Student: How can a binder hold a helical surface where greasy side chains, such as W30 and I46, lie among charged ones, such as E42, E48 and D53?

Tutor: It must cover the nonpolar parts without stranding buried charges. Here that surface belongs to a DUF4145 domain-containing protein from Cyanobacteriota. All structures and binding effects are computed from modelled interfaces, not measured.

Student: The target reads: MTEPRRRAITALDNDIGQERYKLYKSSFSWIKKSIDDGYYLEAISIVESLITDRLESYLSLLFDKDFSFKTLGELIQAIRSDKLNKTDELLRCLVLNDLDHWRKARNKAAHEMVKIEDGKRVSWEERVKINKTVAEAGLELVRKIDNQIRKLRS

The starting minibinder, our running best for now, reads: DDYFLREFRRRAFGRFFRLQERFYRENGLPVPPEILEFLEGDEEINEEILREGWELMRESFENPDFLEWFFSQ

Structure prediction before any mutation:
Amino acid sequence: MTEPRRRAITALDNDIGQERYKLYKSSFSWIKKSIDDGYYLEAISIVESLITDRLESYLSLLFDKDFSFKTLGELIQAIRSDKLNKTDELLRCLVLNDLDHWRKARNKAAHEMVKIEDGKRVSWEERVKINKTVAEAGLELVRKIDNQIRKLRS
Amino acid sequence: DDYFLREFRRRAFGRFFRLQERFYRENGLPVPPEILEFLEGDEEINEEILREGWELMRESFENPDFLEWFFSQ
């Protein structure tokens, strides 16, 4: 029964899509709340979790491999190492430029936030501002990456 | 299908805690049981689960070795 099976598959896909939408909507709310409350490392970490979840899902299917424990840097490197260009060109550009730059900014900002520095320099207020900026940029980046991956599934 | 929905429900913080699990195992340390319990939970995603995950994430930042490792990846 081709038609009933097609509808059942569509209904299942729609249910999974609604669960995913609820998850991202609630996660975005927690990111925004974390930023508003000054919990920038937490916001950054939720952003990373969502981005890497999207990349893991995409890459696992594309390469038929397990990426469950790969770090952000390792996922980026997997795309960089795609010599056969199996990955989508626009997604590659977004990941290799914007996401990799965000990763480096995140790492620098987080280390600056947690260090006790003697005798110099970047003030607490400045460190807080940098981490807020990274968190806000991350929120926009997860939207871009999710949108591009969703286009590739339609 | 139940497997996929269960994994999906945990994914808001799941990648963060999967990487924390990796950190402990690579360093030969026992994984804190509360992390494993969160990863193995199968409750439907709701605000209470998200709050629990967020609070556990904040506790995870109290480990400076994990924090240094995580933000070097």
């Amino acid at each position: 029964m081709t038609e009933p099976r097609r509808r059942a598959i569509t209904a299942l896909d729609n249910d999974i899509g609604q669960e995913r939408y609820k998850l991202y909507k609630s996660s975005f709310s927690w990111i925004k709340k974390s930023i508003d409350d000054g919990y920038y490392l937490e916001a950054i970490s939720i952003v990373e979790s969502l981005i890497t979840d999207r990349l893991e899902s995409y890459l696992s299917l594309l390469f038929d491999k397990d990426f469950s424990f790969k770090t952000l840097g390792e996922l980026i490197q997997a795309i960089r190492s795609d010599k056969l260009n199996k990955t989508d060109e626009l997604l590659r550009c977004l990941v290799l430029n914007d996401l990799d730059h965000w990763r480096k900014a995140r790492n620098k900002a987080a280390h600056e936030m947690v260090k006790i520095e003697d005798g110099k320099r970047v003030s607490w207020e400045e460190r807080v501002k940098i981490n807020k900026t990274v968190a806000e940029a991350g929120l926009e980046l997860v939207r871009k990456i999710d949108n591009q991956i969703r286009k590739l599934r339609s | 299908d139940d497997y996929f929905l269960r994994e999906f429900r945990r994914r808001a913080f799941g990648r963060f805690f999967r990487l924390q699990e990796r950190f402990y195992r690579e360093n030969g340390l026992p994984v804190p049981p509360e992390i494993l319990e969160f990863l193995e939970g199968d409750e439907e995603i709701n605000e209470e689960i998200l709050r629990e995950g967020w609070e556990l994430m904040r506790e995870s930042f109290e480990n400076p070795d994990f924090l240094e490792w995580f933000f070097s990846q």

Binder F70 touches target E48, while F71 meets L41, R106 and A110 and hydrogen-bonds through backbone to N107 and H111. Would F70→L with F71→L strengthen the grip?

Tutor: No, the predicted grip is far weaker. The binder shifts, L70 finds no steady partner, and L71 keeps only target N107. Shrinking both neighbours together may leave helix 4 poorly seated.

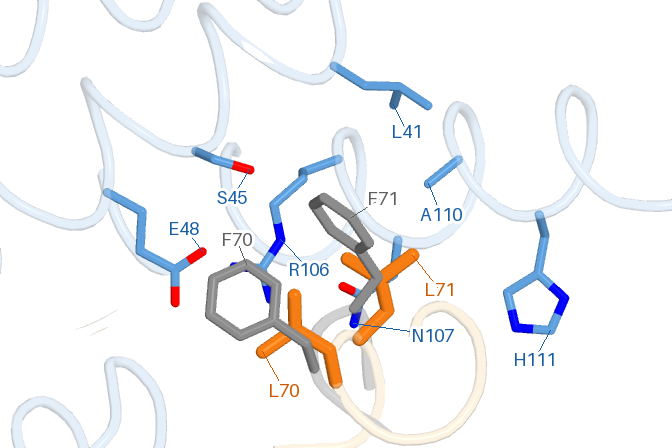
F70→L and F71→L near target E48 and N107, with old side chains gray, new ones orange and target residues blue. These views use one predicted model apiece and draw its polar contacts as dashes; only those that persist from model to model count as bonds in the text.

Student: Binder F8 rests on target L23, and F71 on L41, R106 and A110. What do F8→W and F71→M do to affinity?

Tutor: They lower predicted affinity sharply. This mutant has no reliable placement, so contacts cannot explain why.

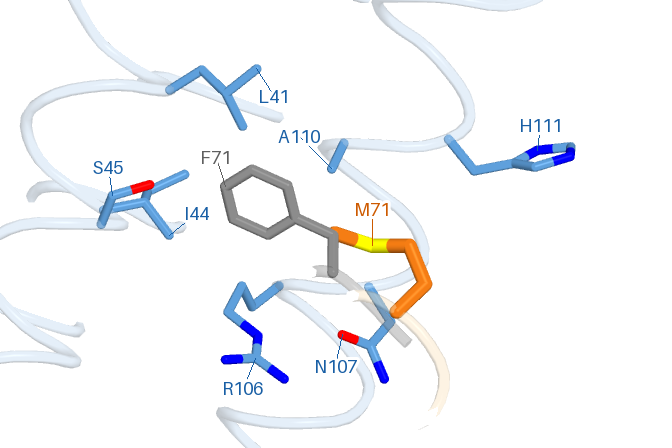
F71→M near target L41, R106 and A110.

Student: Binder F16 touches target S45; R22 hydrogen-bonds to F69's backbone and pairs with E74. Does binding survive F16→L with R22→Y?

Tutor: No, modelled binding weakens greatly, and the pose is uncertain. Tyrosine cannot form arginine's salt bridge, but either swap could be responsible.

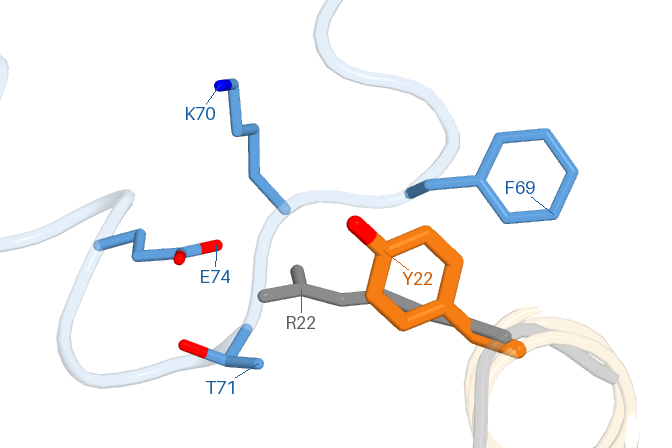
R22→Y, overlaid on the earlier pose, near target F69 and E74.

Student: Neither F4 nor R9 steadily touches the target. Do F4→A and R9→Q impair binding?

Tutor: No, predicted binding improves, making this the running best. A4 grazes target L23 and Q9 lies against W30. The binder shifts, bringing its L5, F8 and A12 against target S26, L50 and I46 respectively. Shedding bulk and charge may let helix 1 settle closer.

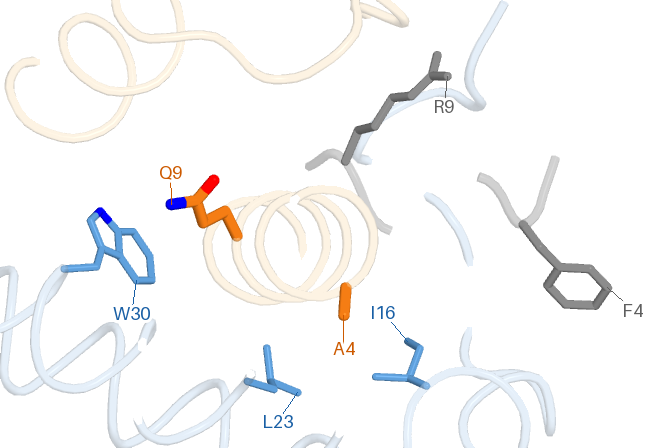
F4→A and R9→Q near target L23 and W30, with the old binder overlaid on the new pose.

Student: Binder A4 grazes target L23, and F38 has no steady target partner. Would A4→V with F38→D strengthen the grip?

Tutor: No, the expected grip is much weaker. V4 presses against L23, but binder L5, F8 and Q9 lose their newly gained contacts. D38 stays off the target, though it might disturb the binder's own fold.

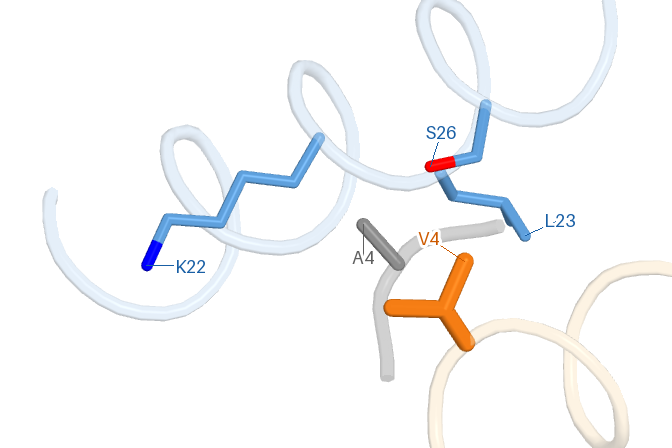
A4→V near target K22, L23 and S26, with the old binder overlaid on the new pose.

Student: Binder R58 now leans on target E42, and F70 on S45. What do R58→K and F70→K do to affinity?

Tutor: They raise predicted affinity, and both enter the running best. K58 lies along target Y39 and E42 and hydrogen-bonds to G38's backbone. K70 forms a salt bridge with target E48, despite R106's positive charge nearby. Lysine's greasy stem and charged tip plausibly suit both spots, though neither swap is isolated.

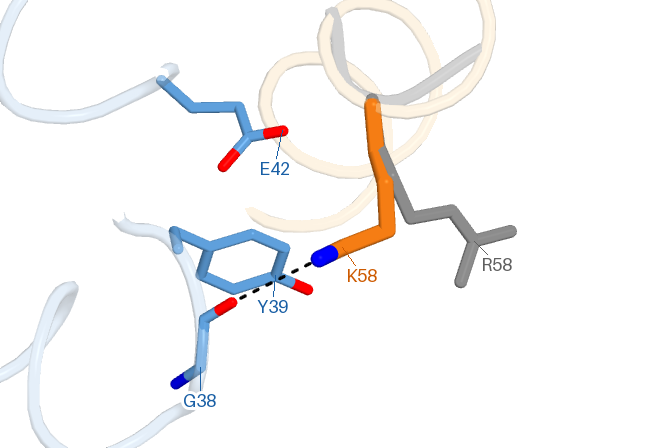
R58→K near target G38, Y39 and E42.

Student: Binder L5 covers target S26 and S27; A12 touches I46 and makes a backbone hydrogen bond to S49. Does binding survive L5→S with A12→F?

Tutor: No, computed binding falls steeply. S5 only brushes S26. F12 reaches target W30, S45, I46 and S49, but the binder shifts and its F13 loses I46. The ring may wedge the helices apart.

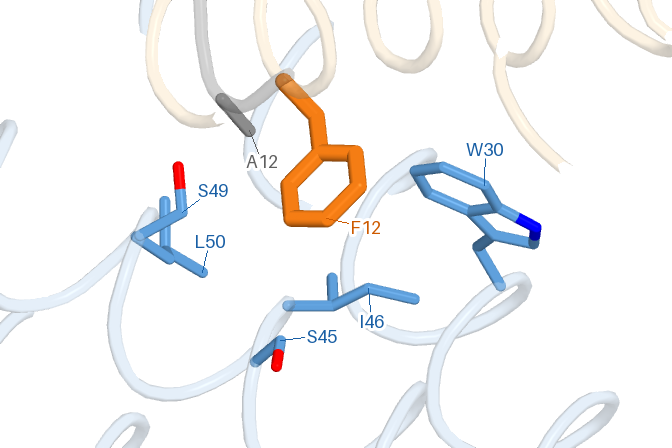
A12→F near target W30, I46 and S49.

Student: Binder F13 touches target W30 and I46. R15 lies along S49, T52 and D53, hydrogen-bonds to T52 and K70's backbone, and pairs with E56. Do F13→Y and R15→H impair binding?

Tutor: Yes, severely, by prediction. In a shifted pose, Y13 loses I46. H15 hydrogen-bonds to T52 and E56, but the salt bridge and backbone bond disappear. Histidine is probably too short and too weakly charged here.

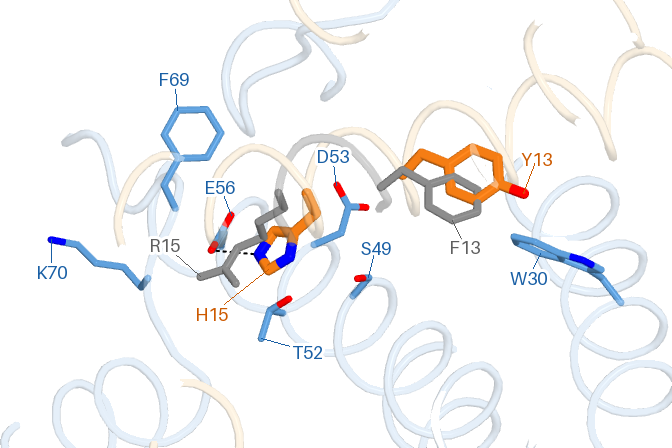
F13→Y and R15→H near target W30, T52 and E56.

Student: Binder D2 brushes target S26, and Q9 rests on W30. Would D2→A with Q9→M strengthen the grip?

Tutor: No, the modelled grip weakens greatly. A2 has no steady partner, M9 only grazes target I46, and binder F13 loses W30. Disturbed packing around that tryptophan may contribute.

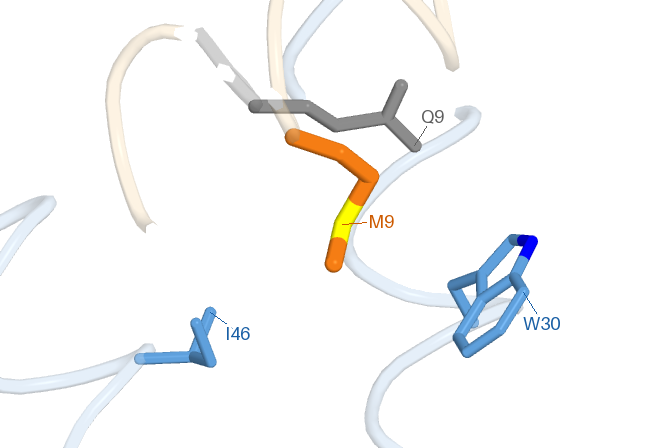
Q9→M near target W30 and I46.

Student: Binder F8 touches target L23 and L50, while L67 meets V114. What do F8→V and L67→K do to affinity?

Tutor: Expected affinity drops sharply, with no dependable pose. Valine may be too short to span the two leucines, although the lysine could also matter.

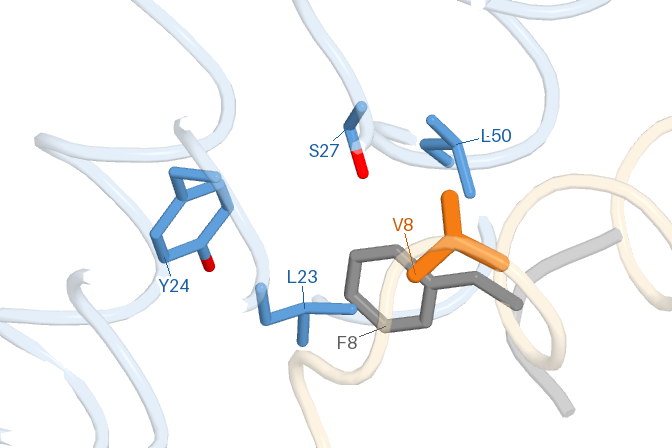
F8→V, overlaid on the earlier pose, near target L23 and L50.

Student: Binder R22 holds target E74 and F69's backbone; F71 contacts R106, N107 and A110. Does binding survive R22→Y with F71→S?

Tutor: No, predicted binding is far weaker, and the placement is doubtful. Both mutants carrying Y22 fare badly, which casts suspicion on it, but each includes another swap.

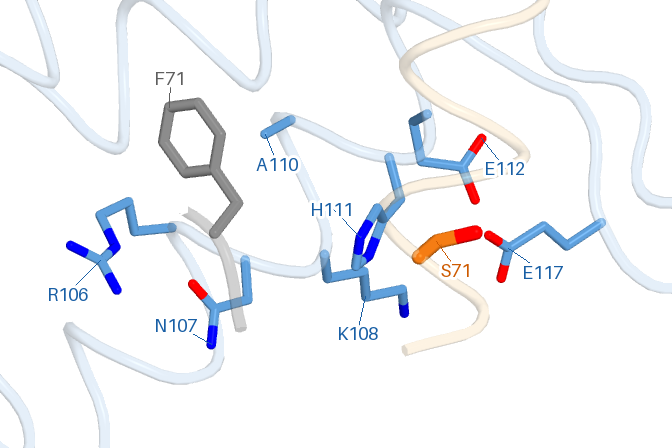
F71→S, overlaid on the earlier pose, near target R106, N107 and A110.

Student: Binder M57 lies against target E42 and I46, and Q73 hydrogen-bonds to T71. Do M57→K and Q73→N impair binding?

Tutor: Yes, computed binding suffers greatly. K57 hydrogen-bonds to target S45, and N73 makes backbone bonds with T71, G73 and E74. Yet the binder shifts, and its A12 loses I46 and S49. A charge beside I46 probably costs more than those bonds repay.

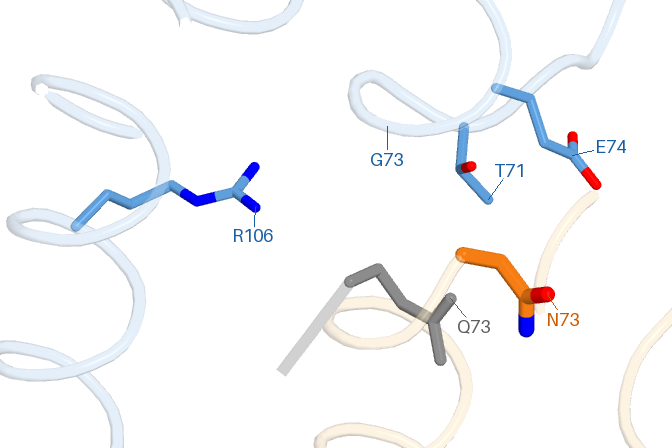
Q73→N near target T71, G73 and E74.

Student: Binder L5 covers target S26 and S27, and L67 touches V114. Would L5→K with L67→I strengthen the grip?

Tutor: No, the predicted grip is much weaker. K5 keeps only S26, while I67 still touches V114. Such small contact changes don't explain so large a drop.

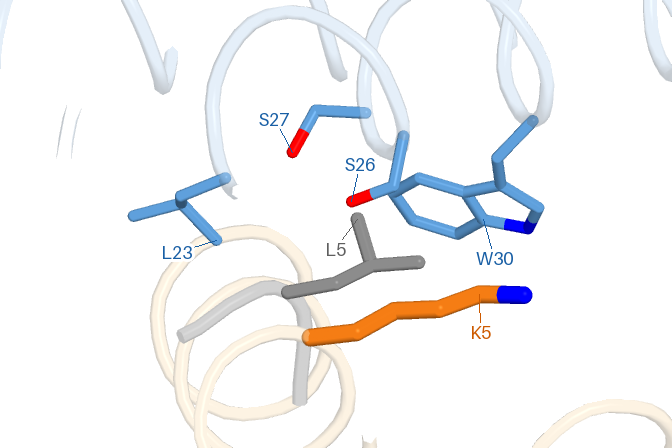
L5→K near target S26, S27 and W30.

Student: Binder E55 hydrogen-bonds to target Y39, and F61 covers L41 and E42. What do E55→L and F61→N do to affinity?

Tutor: They lower modelled affinity greatly, and the pose moves. L55 loses Y39; N61 keeps L41 and hydrogen-bonds to target S45, but leaves E42. Each swap seems to remove suitable chemistry, a hydrogen-bond acceptor in one place and a broad nonpolar face in the other.

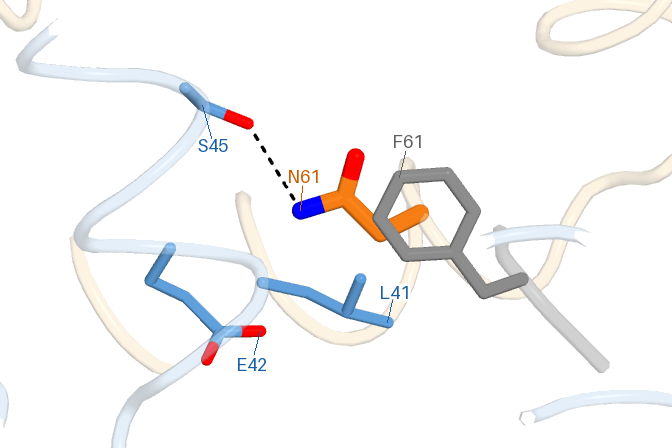
F61→N near target L41, E42 and S45.

Student: Take binder L5, on target S26 and S27, and L67, on V114. Does binding survive L5→I with L67→A?

Tutor: Yes, predicted binding stays about level, and the running best is unchanged. I5 touches target L23 and S26, while A67 lets go of V114. That contact seems dispensable. Since isoleucine is tolerated, whereas the serine and lysine mutants fare badly, position 5 probably prefers a nonpolar side chain.

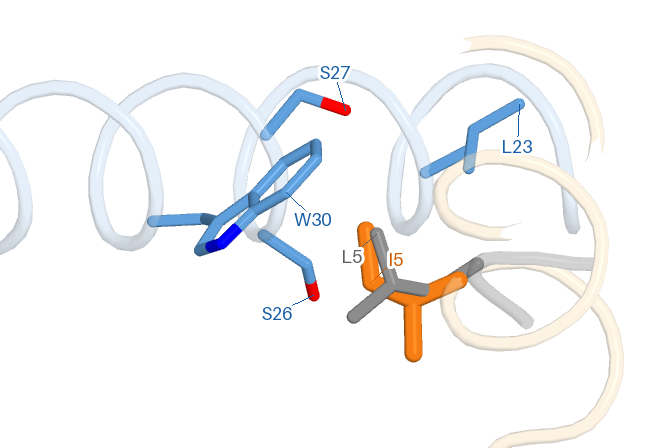
L5→I near target L23, S26 and S27.

Student: Binder F8 spans target L23 and L50, and Q9 touches W30. Do F8→D and Q9→W impair binding?

Tutor: Yes, expected binding is badly impaired. The binder shifts; D8 hydrogen-bonds to target S27 and pairs with R54, while W9 meets S27 and W30. A salt bridge may be poor compensation for putting charge against L50.

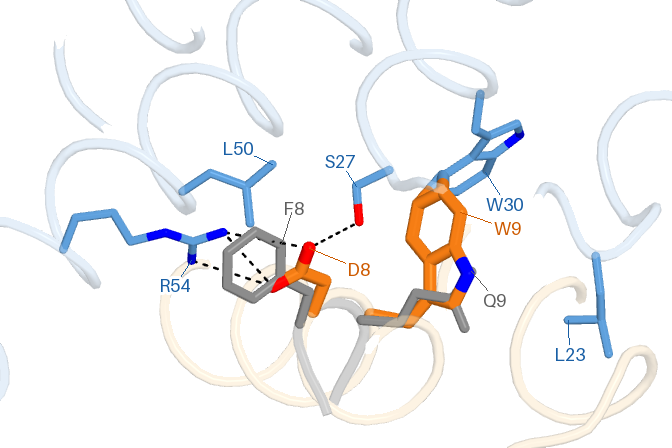
F8→D and Q9→W near target W30, L50 and R54, with the old binder overlaid on the new pose.

Student: Binder A4 grazes target L23, while W54 nestles among W30, S34, Y39, E42, A43 and I46. Would A4→R with W54→F strengthen the grip?

Tutor: No, the computed grip is far weaker. R4 pairs with target E19, but F54 misses S34 and A43, and binder A12 and F13 lose I46. The smaller ring probably underfills this pocket.

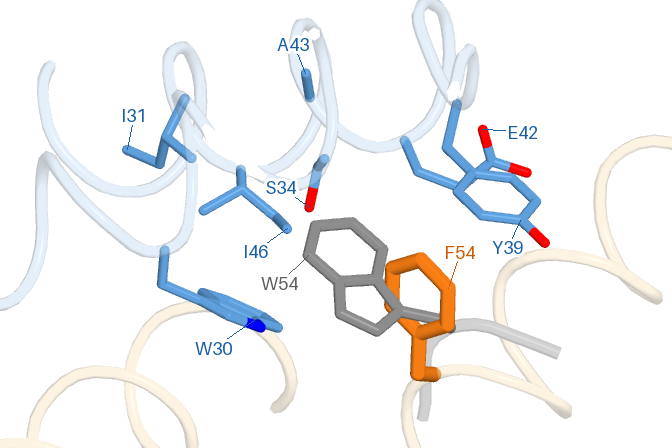
W54→F near target W30, S34, Y39 and A43.

Student: Binder D2 brushes target S26, and W54 fills that pocket. What do D2→N and W54→R do to affinity?

Tutor: Predicted affinity falls steeply. N2 has no steady partner. Binder R54 forms a salt bridge with target E42 and touches Y39, but abandons W30 and I46. Both replacements suggest that the pocket needs tryptophan's breadth.

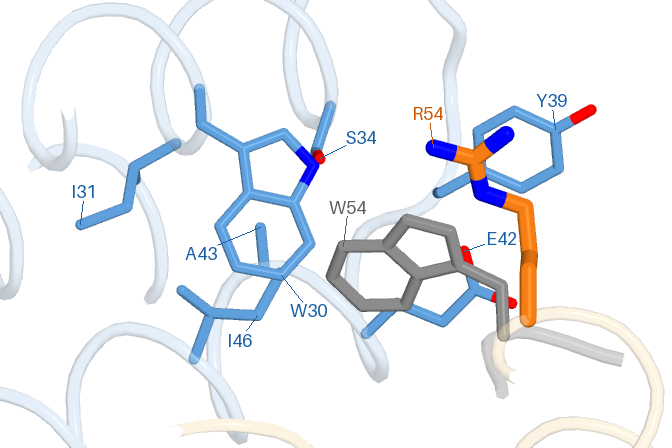
W54→R near target W30, Y39, E42 and I46.

Student: Binder E68 pairs with target K115; F71 touches R106 and A110, with a backbone bond to N107. Does binding survive E68→R with F71→L?

Tutor: Yes, predicted binding improves, and this becomes the running best. R68 has no steady partner, but L71 touches target N107 and A110 and makes backbone bonds to R106 and N107. Binder S72 and Q73 gain backbone bonds to R103. Leucine may let the tail settle closer. It fared badly alongside L70 earlier, so context evidently matters, and R68 may share the credit.

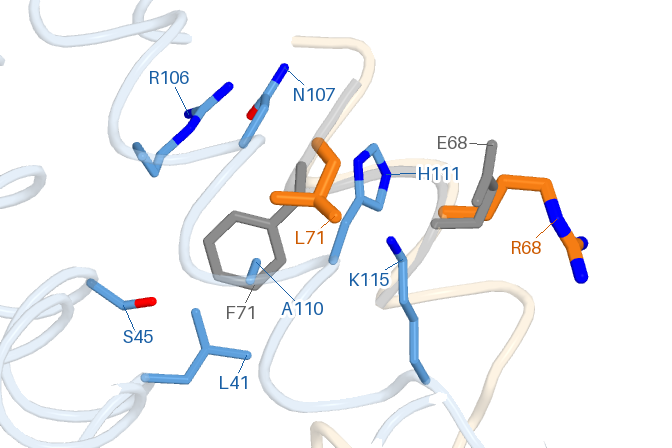
E68→R and F71→L near target N107, A110 and K115.

Student: Which design is best overall?

Tutor: That one, predicted to bind far better than the start, with a confidently modelled interface. It carries F4→A, R9→Q, R58→K, E68→R, F70→K and F71→L.

Its sequence is: DDYALREFQRRAFGRFFRLQERFYRENGLPVPPEILEFLEGDEEINEEILREGWELMKESFENPDFLRWKLSQ

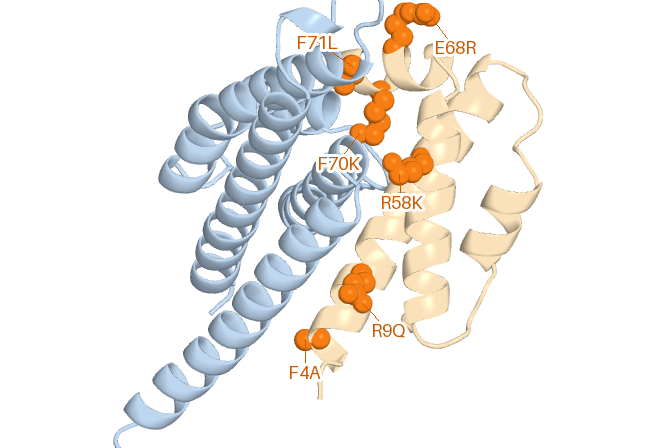
The final complex, with the target pale blue, the binder pale orange and side chains that differ from the start as orange spheres.

Student: What does this target want from a binder?

Tutor: With swaps always paired, individual preferences remain inferences. The predictions favor a nonpolar centre around target L23, W30, I46 and L50, covered by binder L5, F8, a small A12, F13, M57 and a broad W54, with F61 against target L41. A small residue at binder position 4 and glutamine at 9 suit its edge.

Around that centre, they favor long positive side chains: binder R11, R15, R22 and K70 pair with target D53, E56, E74 and E48 respectively. Binder E55 and K58 hold target Y39, while L71 and the tail lie along R103 to A110. They disfavor bulk at binder position 12, shrinking the rings at 8, 54 or 61, and trading central nonpolar packing for charge, even when a new salt bridge appears.